# Reading an antibody interface on an acyl-CoA thioesterase

The target is an acyl-CoA thioesterase from Azovibrio restrictus, or possibly one domain of it. The site is a surface of beta strands, edged by loops and a helix, and the binder is an antibody Fv.

Target sequence: MPKEENMFGDIFGGWVMAHVDLAGGVEAMRYSRGRVATVAVNAFQFHQPVSSGDVVSFYARVLSVGRTSMTIAVEVYAERHPQNPVTVKVTEATLTYVAMGPDGNKRDVPRENA

Starting design: VH: QVQLVQSGAEVKKPGESVKVSCKASGYTFTNHNMHWVRQAPGQGLEWMGWINPNDGVTQYNEKFKGRVTITADKSTSTAYMELSSLRSEDTAVYYCARLFLRTSYWGQGTTVTVSS VL: DIQMTQSPSSLSASVGDRVTITCKASQNINRFLAWYQQKPGKAPKLLISSASTLASGVPSRFSGSGSGTDFTLTISSLQPEDFATYFCQQDRDLRLTFGQGTKVEIK

Here is the predicted structure of the unmutated complex.
Amino acid sequence: MPKEENMFGDIFGGWVMAHVDLAGGVEAMRYSRGRVATVAVNAFQFHQPVSSGDVVSFYARVLSVGRTSMTIAVEVYAERHPQNPVTVKVTEATLTYVAMGPDGNKRDVPRENA
Amino acid sequence: QVQLVQSGAEVKKPGESVKVSCKASGYTFTNHNMHWVRQAPGQGLEWMGWINPNDGVTQYNEKFKGRVTITADKSTSTAYMELSSLRSEDTAVYYCARLFLRTSYWGQGTTVTVSS
Amino acid sequence: DIQMTQSPSSLSASVGDRVTITCKASQNINRFLAWYQQKPGKAPKLLISSASTLASGVPSRFSGSGSGTDFTLTISSLQPEDFATYFCQQDRDLRLTFGQGTKVEIK
């Protein structure tokens, strides 16, 4: 397809980024035990496109924690060729989330359960 | 170039305290956690704790709870690890390290010897 | 905490040998595992991050594999400069833990 070189912009640019944010947000919510908001995408590195038929996995972890913020790394892997599987890293990103209180203001990240 | 330069070797007696410094350069000090890791002679690596230099948030290995204090001075880009109530088993090389994604930067190590 | 168990604790090998070191995590750490090389009197040097990604400047004879709980470092053809101690480290969480190390000695 003419858009395959720009697949990230249409197909997996938006799809991958949305799932990166979902994975990062889930990790941030787990760590902070509550609501979070995405504040920044600090880095986004595209290594390989996602192909039709790939099994795509998103892995998130906390890189650093501040008073109200968390920096989360998300790594994205694709498993190709089901008969002879090959796993490749297709994307990595670093995102910043802020813990949010019920009033819509920032709250402290819990320190004791980190 | 990221560089972590630690204070020099120390010889201590049991019951004393030691404070090791780690001066960072080549990056924005407040943007990255600083870890402290030690290695007793002939032994593996043992994580002691980390600090976020931006706001002083810390986490410690419970093995050292009550004896270790990790601090940071933003104005000098220097992290500190203080270990109190020293015992002979605290004899080790102490490292500061910036561990982030695919990069790993370590100080040169500070030998602390605890002997009576 | 996540415990990391390396094996073997030591091995003797000759230049040109294929060396395999394993690391087992006490719980799923996804792919968040690093391998380090350490020579006497020196700080650890990162070899591999995220289970299989070579760090900058690391020779291609080093490779890593695994996910979940079981991980392997392989040196395909041992060189004289590879005689060192190797550590795995999980970074699934900020409470870092290390394997006890594997000493690779010349024979």

Binder residues carry a VH or VL label, and numbering runs sequentially along each chain rather than by an antibody scheme. Every structure and binding outcome here is computed, not measured. Each variant is made from, and compared with, the best design so far.

## The strand face around target Arg61 and Leu63

Should we worry that VL Phe32Tyr might wreck binding?

Result: Yes, binding is predicted to worsen sharply. VL Phe32 rests against target Tyr59, Ala60 and Arg61, whereas the variant has no reliable modelled pose. The added hydroxyl may be hard to accommodate there. Phenylalanine stays.

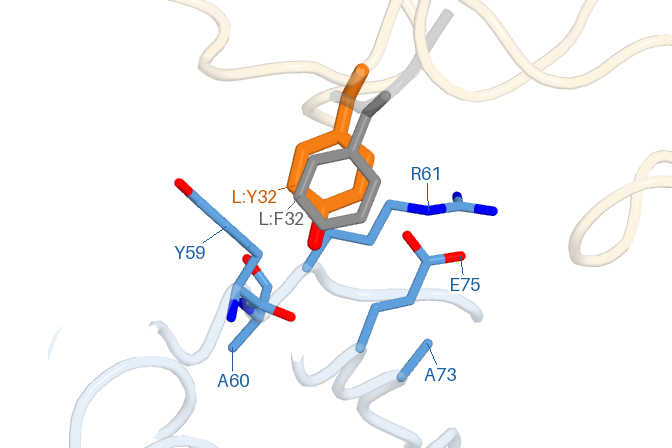
VL Phe32Tyr, with the old side chain in gray, the new one in orange and target residues including Tyr59, Ala60 and Arg61 in blue. Dashes in these pictures mark polar contacts in a single prediction; the discussion ignores those that don't recur across predictions.

Should VH Phe100Ile go into the affinity-maturation round?

Result: Optional; predicted binding is about the same. Phenylalanine leans on target Leu63, while isoleucine makes no lasting contact, which suggests that this ring contributes little as it stands. The substitution is not kept.

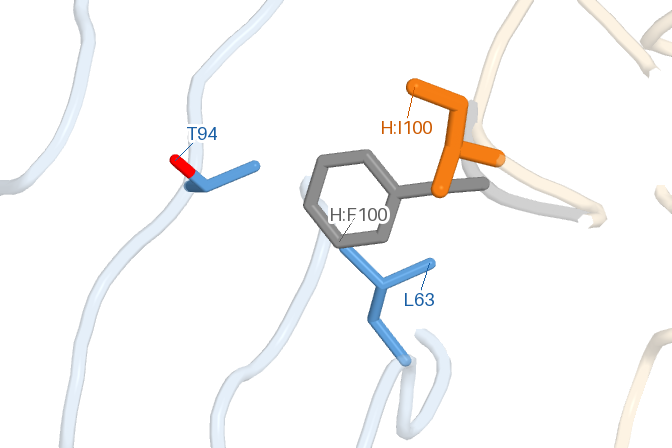
VH Phe100Ile beside target Leu63 and Thr94.

Does VL Ser50Asp raise binding?

Result: It doesn't; it lowers predicted binding greatly. The serine hydrogen-bonds to target Glu75. Aspartate would put a negative charge beside that carboxylate, a plausible reason the variant cannot be placed with confidence. Serine stays.

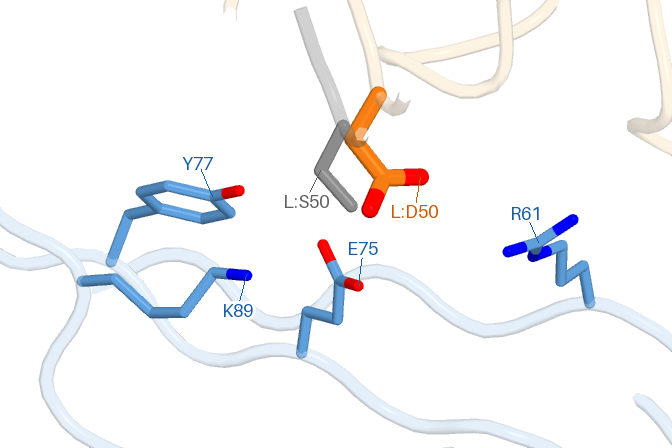
VL Ser50Asp with target Arg61, Glu75, Tyr77 and Lys89.

Does VH Phe100Tyr compromise recognition of the target?

Result: No, recognition is predicted to improve. Tyrosine lies against target Leu63 just as phenylalanine does. Its hydroxyl makes the ring more polar but finds no steady target partner, so the contacts leave the gain unexplained. This becomes the best design so far.

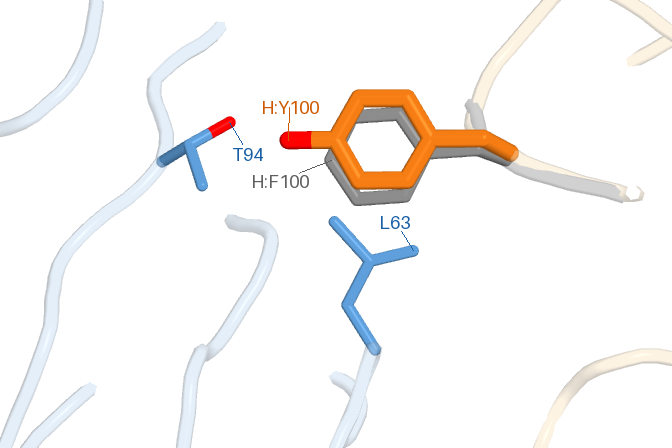
VH Phe100Tyr beside target Leu63 and Thr94.

## The flanks, from target Tyr59 to the Gly66 loop

What happens to affinity when VH Tyr100Asn/VL Asn30Met/VL Arg95Pro is introduced?

Result: Predicted affinity falls steeply. Beforehand, VH Tyr100 touches target Leu63, VL Asn30 touches target Tyr59, and VL Arg95 forms a salt bridge with target Glu112. Afterwards, no dependable pose emerges. Losing the ring, losing the charge or constraining the loop with proline could each matter, but no substitution can be singled out. All are dropped.

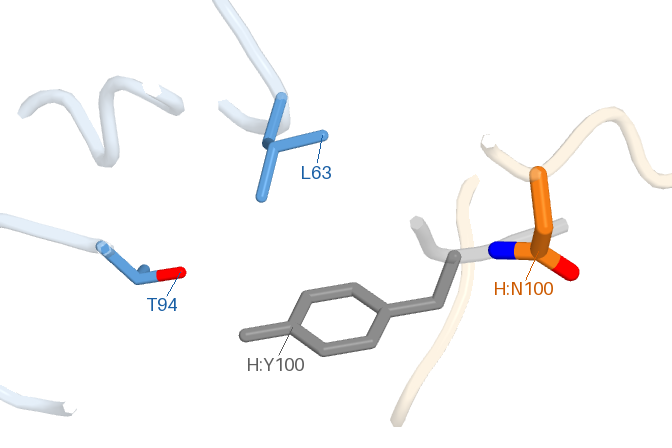
VH Tyr100Asn near target Leu63 and Thr94.

Is complex formation favoured or disfavoured by VH Val57Asp?

Result: Strongly disfavoured, in the prediction. The valine sits against target Gly66 and Arg67, and the variant's placement is uncertain. Despite the nearby arginine, pressing a carboxylate against this loop may cost more in lost hydration than it returns. Valine stays.

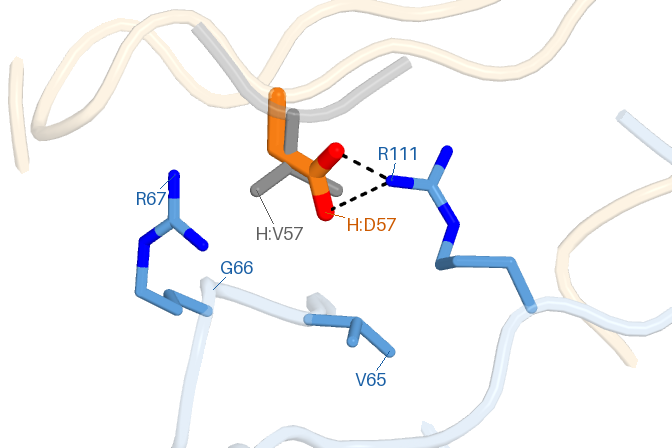
VH Val57Asp with target Val65, Gly66, Arg67 and Arg111.

Is there reason to fear for binding with VL Arg31Trp/Ser50Lys/Leu94Ile?

Result: Yes, binding is predicted to be far worse. VL Arg31 meets target Tyr77, VL Ser50 hydrogen-bonds to target Glu75, and VL Leu94 covers target Val62, Leu63 and Ser64. The variant yields no trustworthy pose. Lysine could in principle pair with the glutamate, but added bulk or altered branching may spoil the fit. The set is discarded.

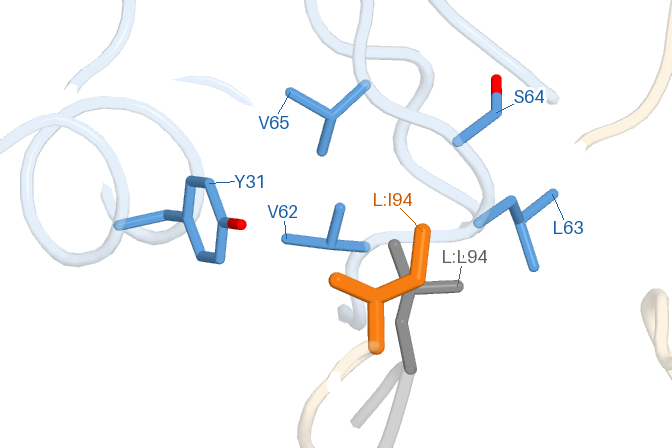
VL Leu94Ile with target Val62, Leu63 and Ser64.

## The strands and their exposed backbone

Should VL Phe32Tyr go into the maturation round now that VH Tyr100 is present?

Result: No; it is predicted to undermine binding severely. This time there is a pose to inspect. Tyrosine keeps the packing against target Tyr59, Ala60 and Arg61 and hydrogen-bonds to the backbone of the first two, but loses contact with target Glu75. Elsewhere, VH Val57 and VH Gln59 gain contacts with target Arg111. These changes do not explain so large a drop, a reminder that extra hydrogen bonds need not improve a design. Phenylalanine stays.

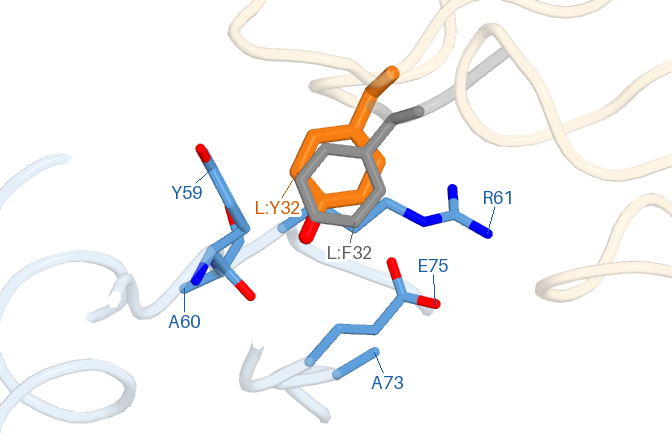
VL Phe32Tyr with target Tyr59, Ala60, Arg61 and Glu75.

Does VH Leu101Glu strengthen binding?

Result: It doesn't; predicted binding weakens. Glutamate keeps leucine's contact with target Leu63 and adds a hydrogen bond to target Thr94, but it also comes close to target Glu92. Repulsion, along with placing a charge on a greasy surface, probably outweighs the new bond. Leucine stays.

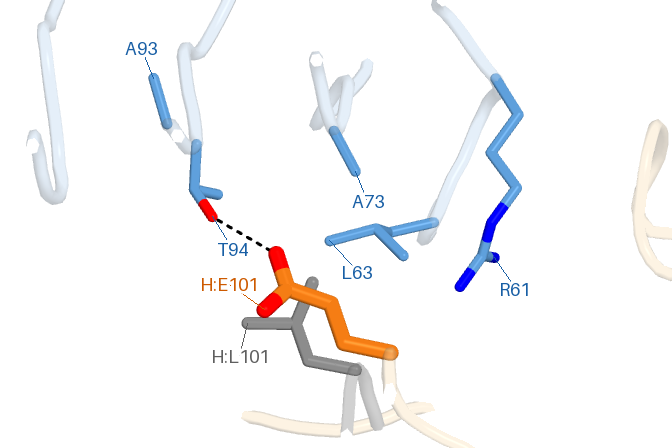
VH Leu101Glu near target Leu63, Ala73 and Thr94.

Does VH Asp55Phe/VL Phe32Ile/VL Leu94Asp compromise recognition?

Result: Yes, predicted recognition suffers badly. VH Asp55 hydrogen-bonds to the backbone of target Arg67, which a phenylalanine side chain cannot do. The variant also removes the VL Phe32 ring from target Tyr59 to Arg61 and puts a charge where VL Leu94 covers target Val62 and Leu63. Any of these could explain the lack of a convincing pose, and none is kept.

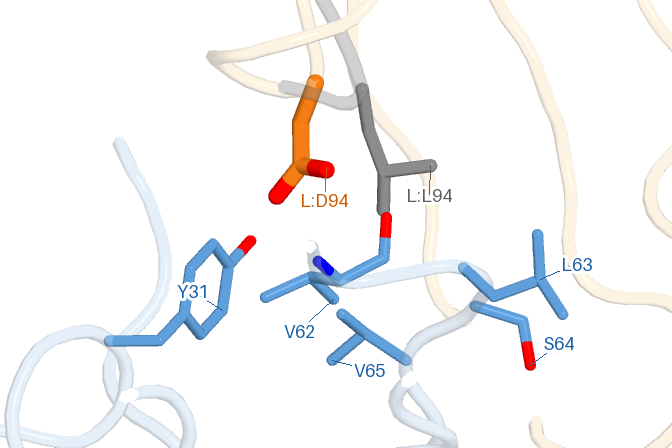
VL Leu94Asp, laid onto the earlier design's pose, with target Val62, Leu63 and Ser64.

What happens to affinity with VH Asn52Arg?

Result: Computed affinity drops sharply. The asparagine hydrogen-bonds to the backbone of target Val65. Arginine is probably too long to reproduce that close contact, and the variant finds no well-defined position. Asparagine stays.

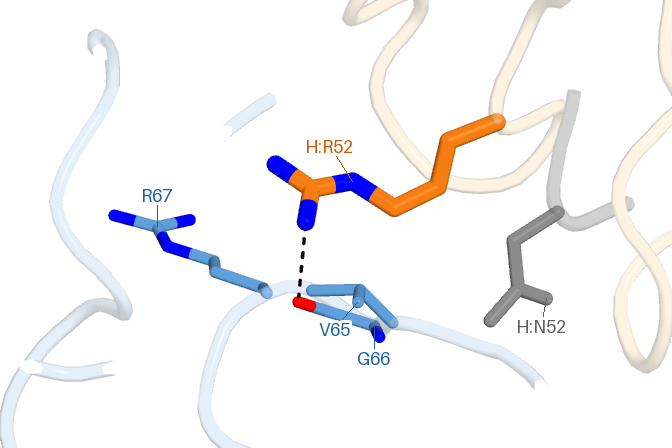
VH Asn52Arg beside target Val65, Gly66 and Arg67.

## CDR-H1, CDR-H2 and CDR-L1

Is complex formation favoured or disfavoured by VH His32Tyr/VH Asn54Asp/VL Asn30Glu?

Result: Favoured, according to the prediction. Neither VH position makes a lasting target contact before or after, and VL Glu30 rests on target Tyr59 as the asparagine does. Added negative charge might suit a site with several arginines, but the contacts do not account for the gain, and no single substitution can claim it. All three carry forward in the best design so far.

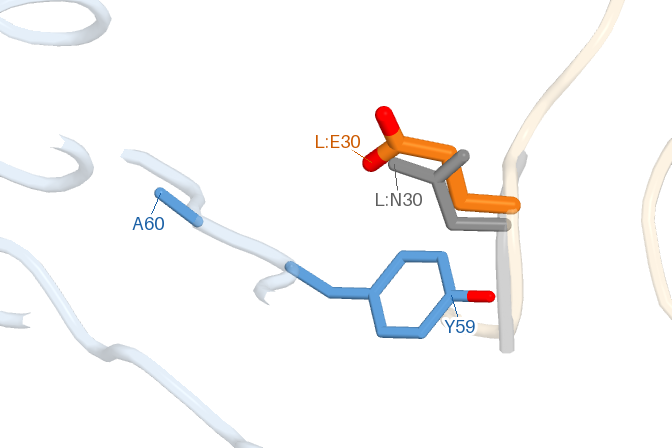
VL Asn30Glu beside target Tyr59 and Ala60.

Should we be concerned about binding with VH Val57Thr/VH Tyr100Asn/VL Glu30Ser?

Result: Yes, binding is expected to be much worse. VH Thr57 keeps the contact with target Gly66, reaches target Arg111 and hydrogen-bonds to the backbone of target Arg67. However, VH Asn100 only grazes target Arg61 and Leu63, and VL Ser30 hardly reaches target Tyr59. The packing lost with these smaller side chains may outweigh the gains, though the effects are not separated. The variant is set aside.

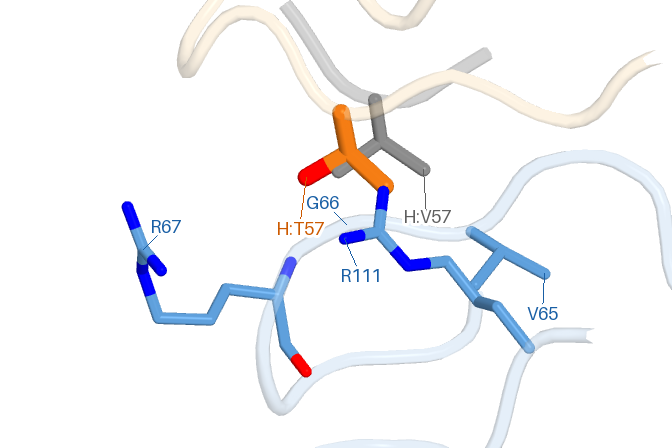
VH Val57Thr with target Gly66, Arg67 and Arg111.

Does VH Asn33Leu belong in the affinity-maturation round?

Result: Yes; it is predicted to boost binding. Both side chains sit against target Ser64. Leucine is similar in shape but has no amide to strip of water, so it may fill this space at lower cost. It joins the best design so far.

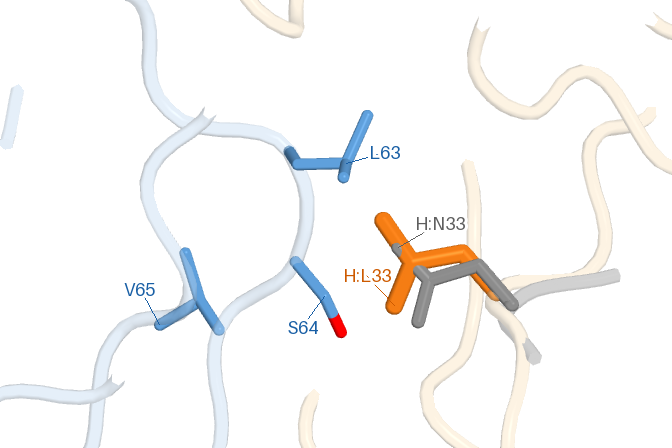
VH Asn33Leu beside target Leu63, Ser64 and Val65.

Does VH Trp50Tyr/VH Val57Ile/VL Phe32Tyr raise binding?

Result: It doesn't; modelled binding is far lower. VH Trp50 only brushes target Tyr31 and Val65, VH Val57 meets target Gly66, and VL Phe32 lies along target Tyr59 to Arg61. The variant has no reliable pose. VL Phe32Tyr is the natural suspect, having fared badly alone twice, but the VH substitutions may contribute. None is kept.

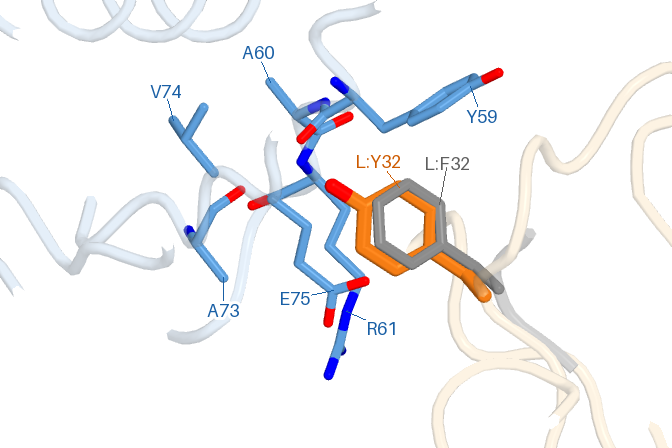
VL Phe32Tyr, laid onto the earlier design's pose, with target Tyr59, Ala60 and Arg61.

Does VL Arg31Tyr compromise recognition of the target?

Result: No, predicted recognition is essentially unchanged. Tyrosine preserves the packing against target Tyr59 and Tyr77 but loses arginine's hydrogen bond to the latter. That bond appears dispensable when a ring covers the same surface. Arginine is retained.

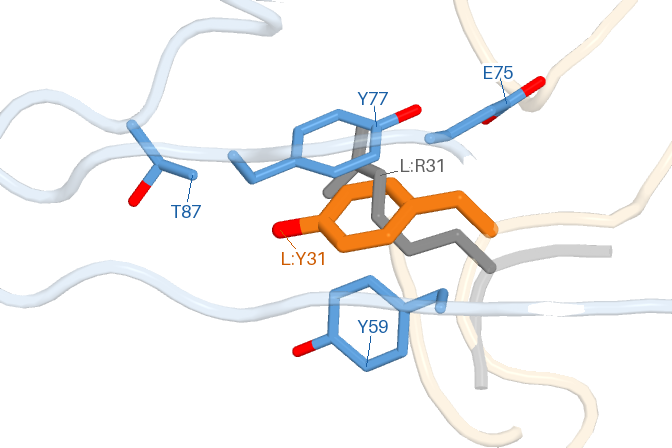
VL Arg31Tyr with target Tyr59, Glu75, Tyr77 and Thr87.

## The whole interface

The best design overall carries VH His32Tyr/Asn33Leu/Asn54Asp/Phe100Tyr and VL Asn30Glu. It is predicted to bind far better than the starting design, and its interface is modelled with confidence.

Final design: VH: QVQLVQSGAEVKKPGESVKVSCKASGYTFTNYLMHWVRQAPGQGLEWMGWINPDDGVTQYNEKFKGRVTITADKSTSTAYMELSSLRSEDTAVYYCARLYLRTSYWGQGTTVTVSS VL: DIQMTQSPSSLSASVGDRVTITCKASQNIERFLAWYQQKPGKAPKLLISSASTLASGVPSRFSGSGSGTDFTLTISSLQPEDFATYFCQQDRDLRLTFGQGTKVEIK

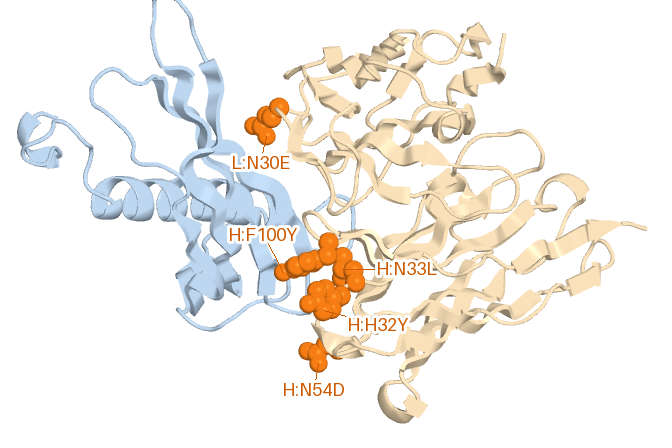
The final complex, with the target in pale blue, the binder in pale orange and the side chains that differ from the start as orange spheres.

The predictions favour nonpolar and aromatic cover across the strands: VL Phe32 on target Tyr59 to Arg61, VL Leu94, VH Tyr100 and VH Leu101 around target Leu63, and VH Leu33 on target Ser64. At VL position 31, either arginine or tyrosine serves.

Around that core, they favour keeping short polar side chains: VL Ser50 for target Glu75 and VH Asn52 for the backbone of target Val65. VH Asp55 plays a similar part at target Arg67, though it is never changed alone. Salt bridges join VL Asp91, VL Arg92 and VH Arg102 to target Arg61, Glu27 and Glu92 respectively, but no variant tests their worth.

The predictions disfavour tyrosine at VL 32, arginine at VH 52, and acids at VL 50, VH 57 or VH 101. What they reward here are modest changes that preserve the core packing, while a new hydrogen bond is not enough reason to keep a substitution.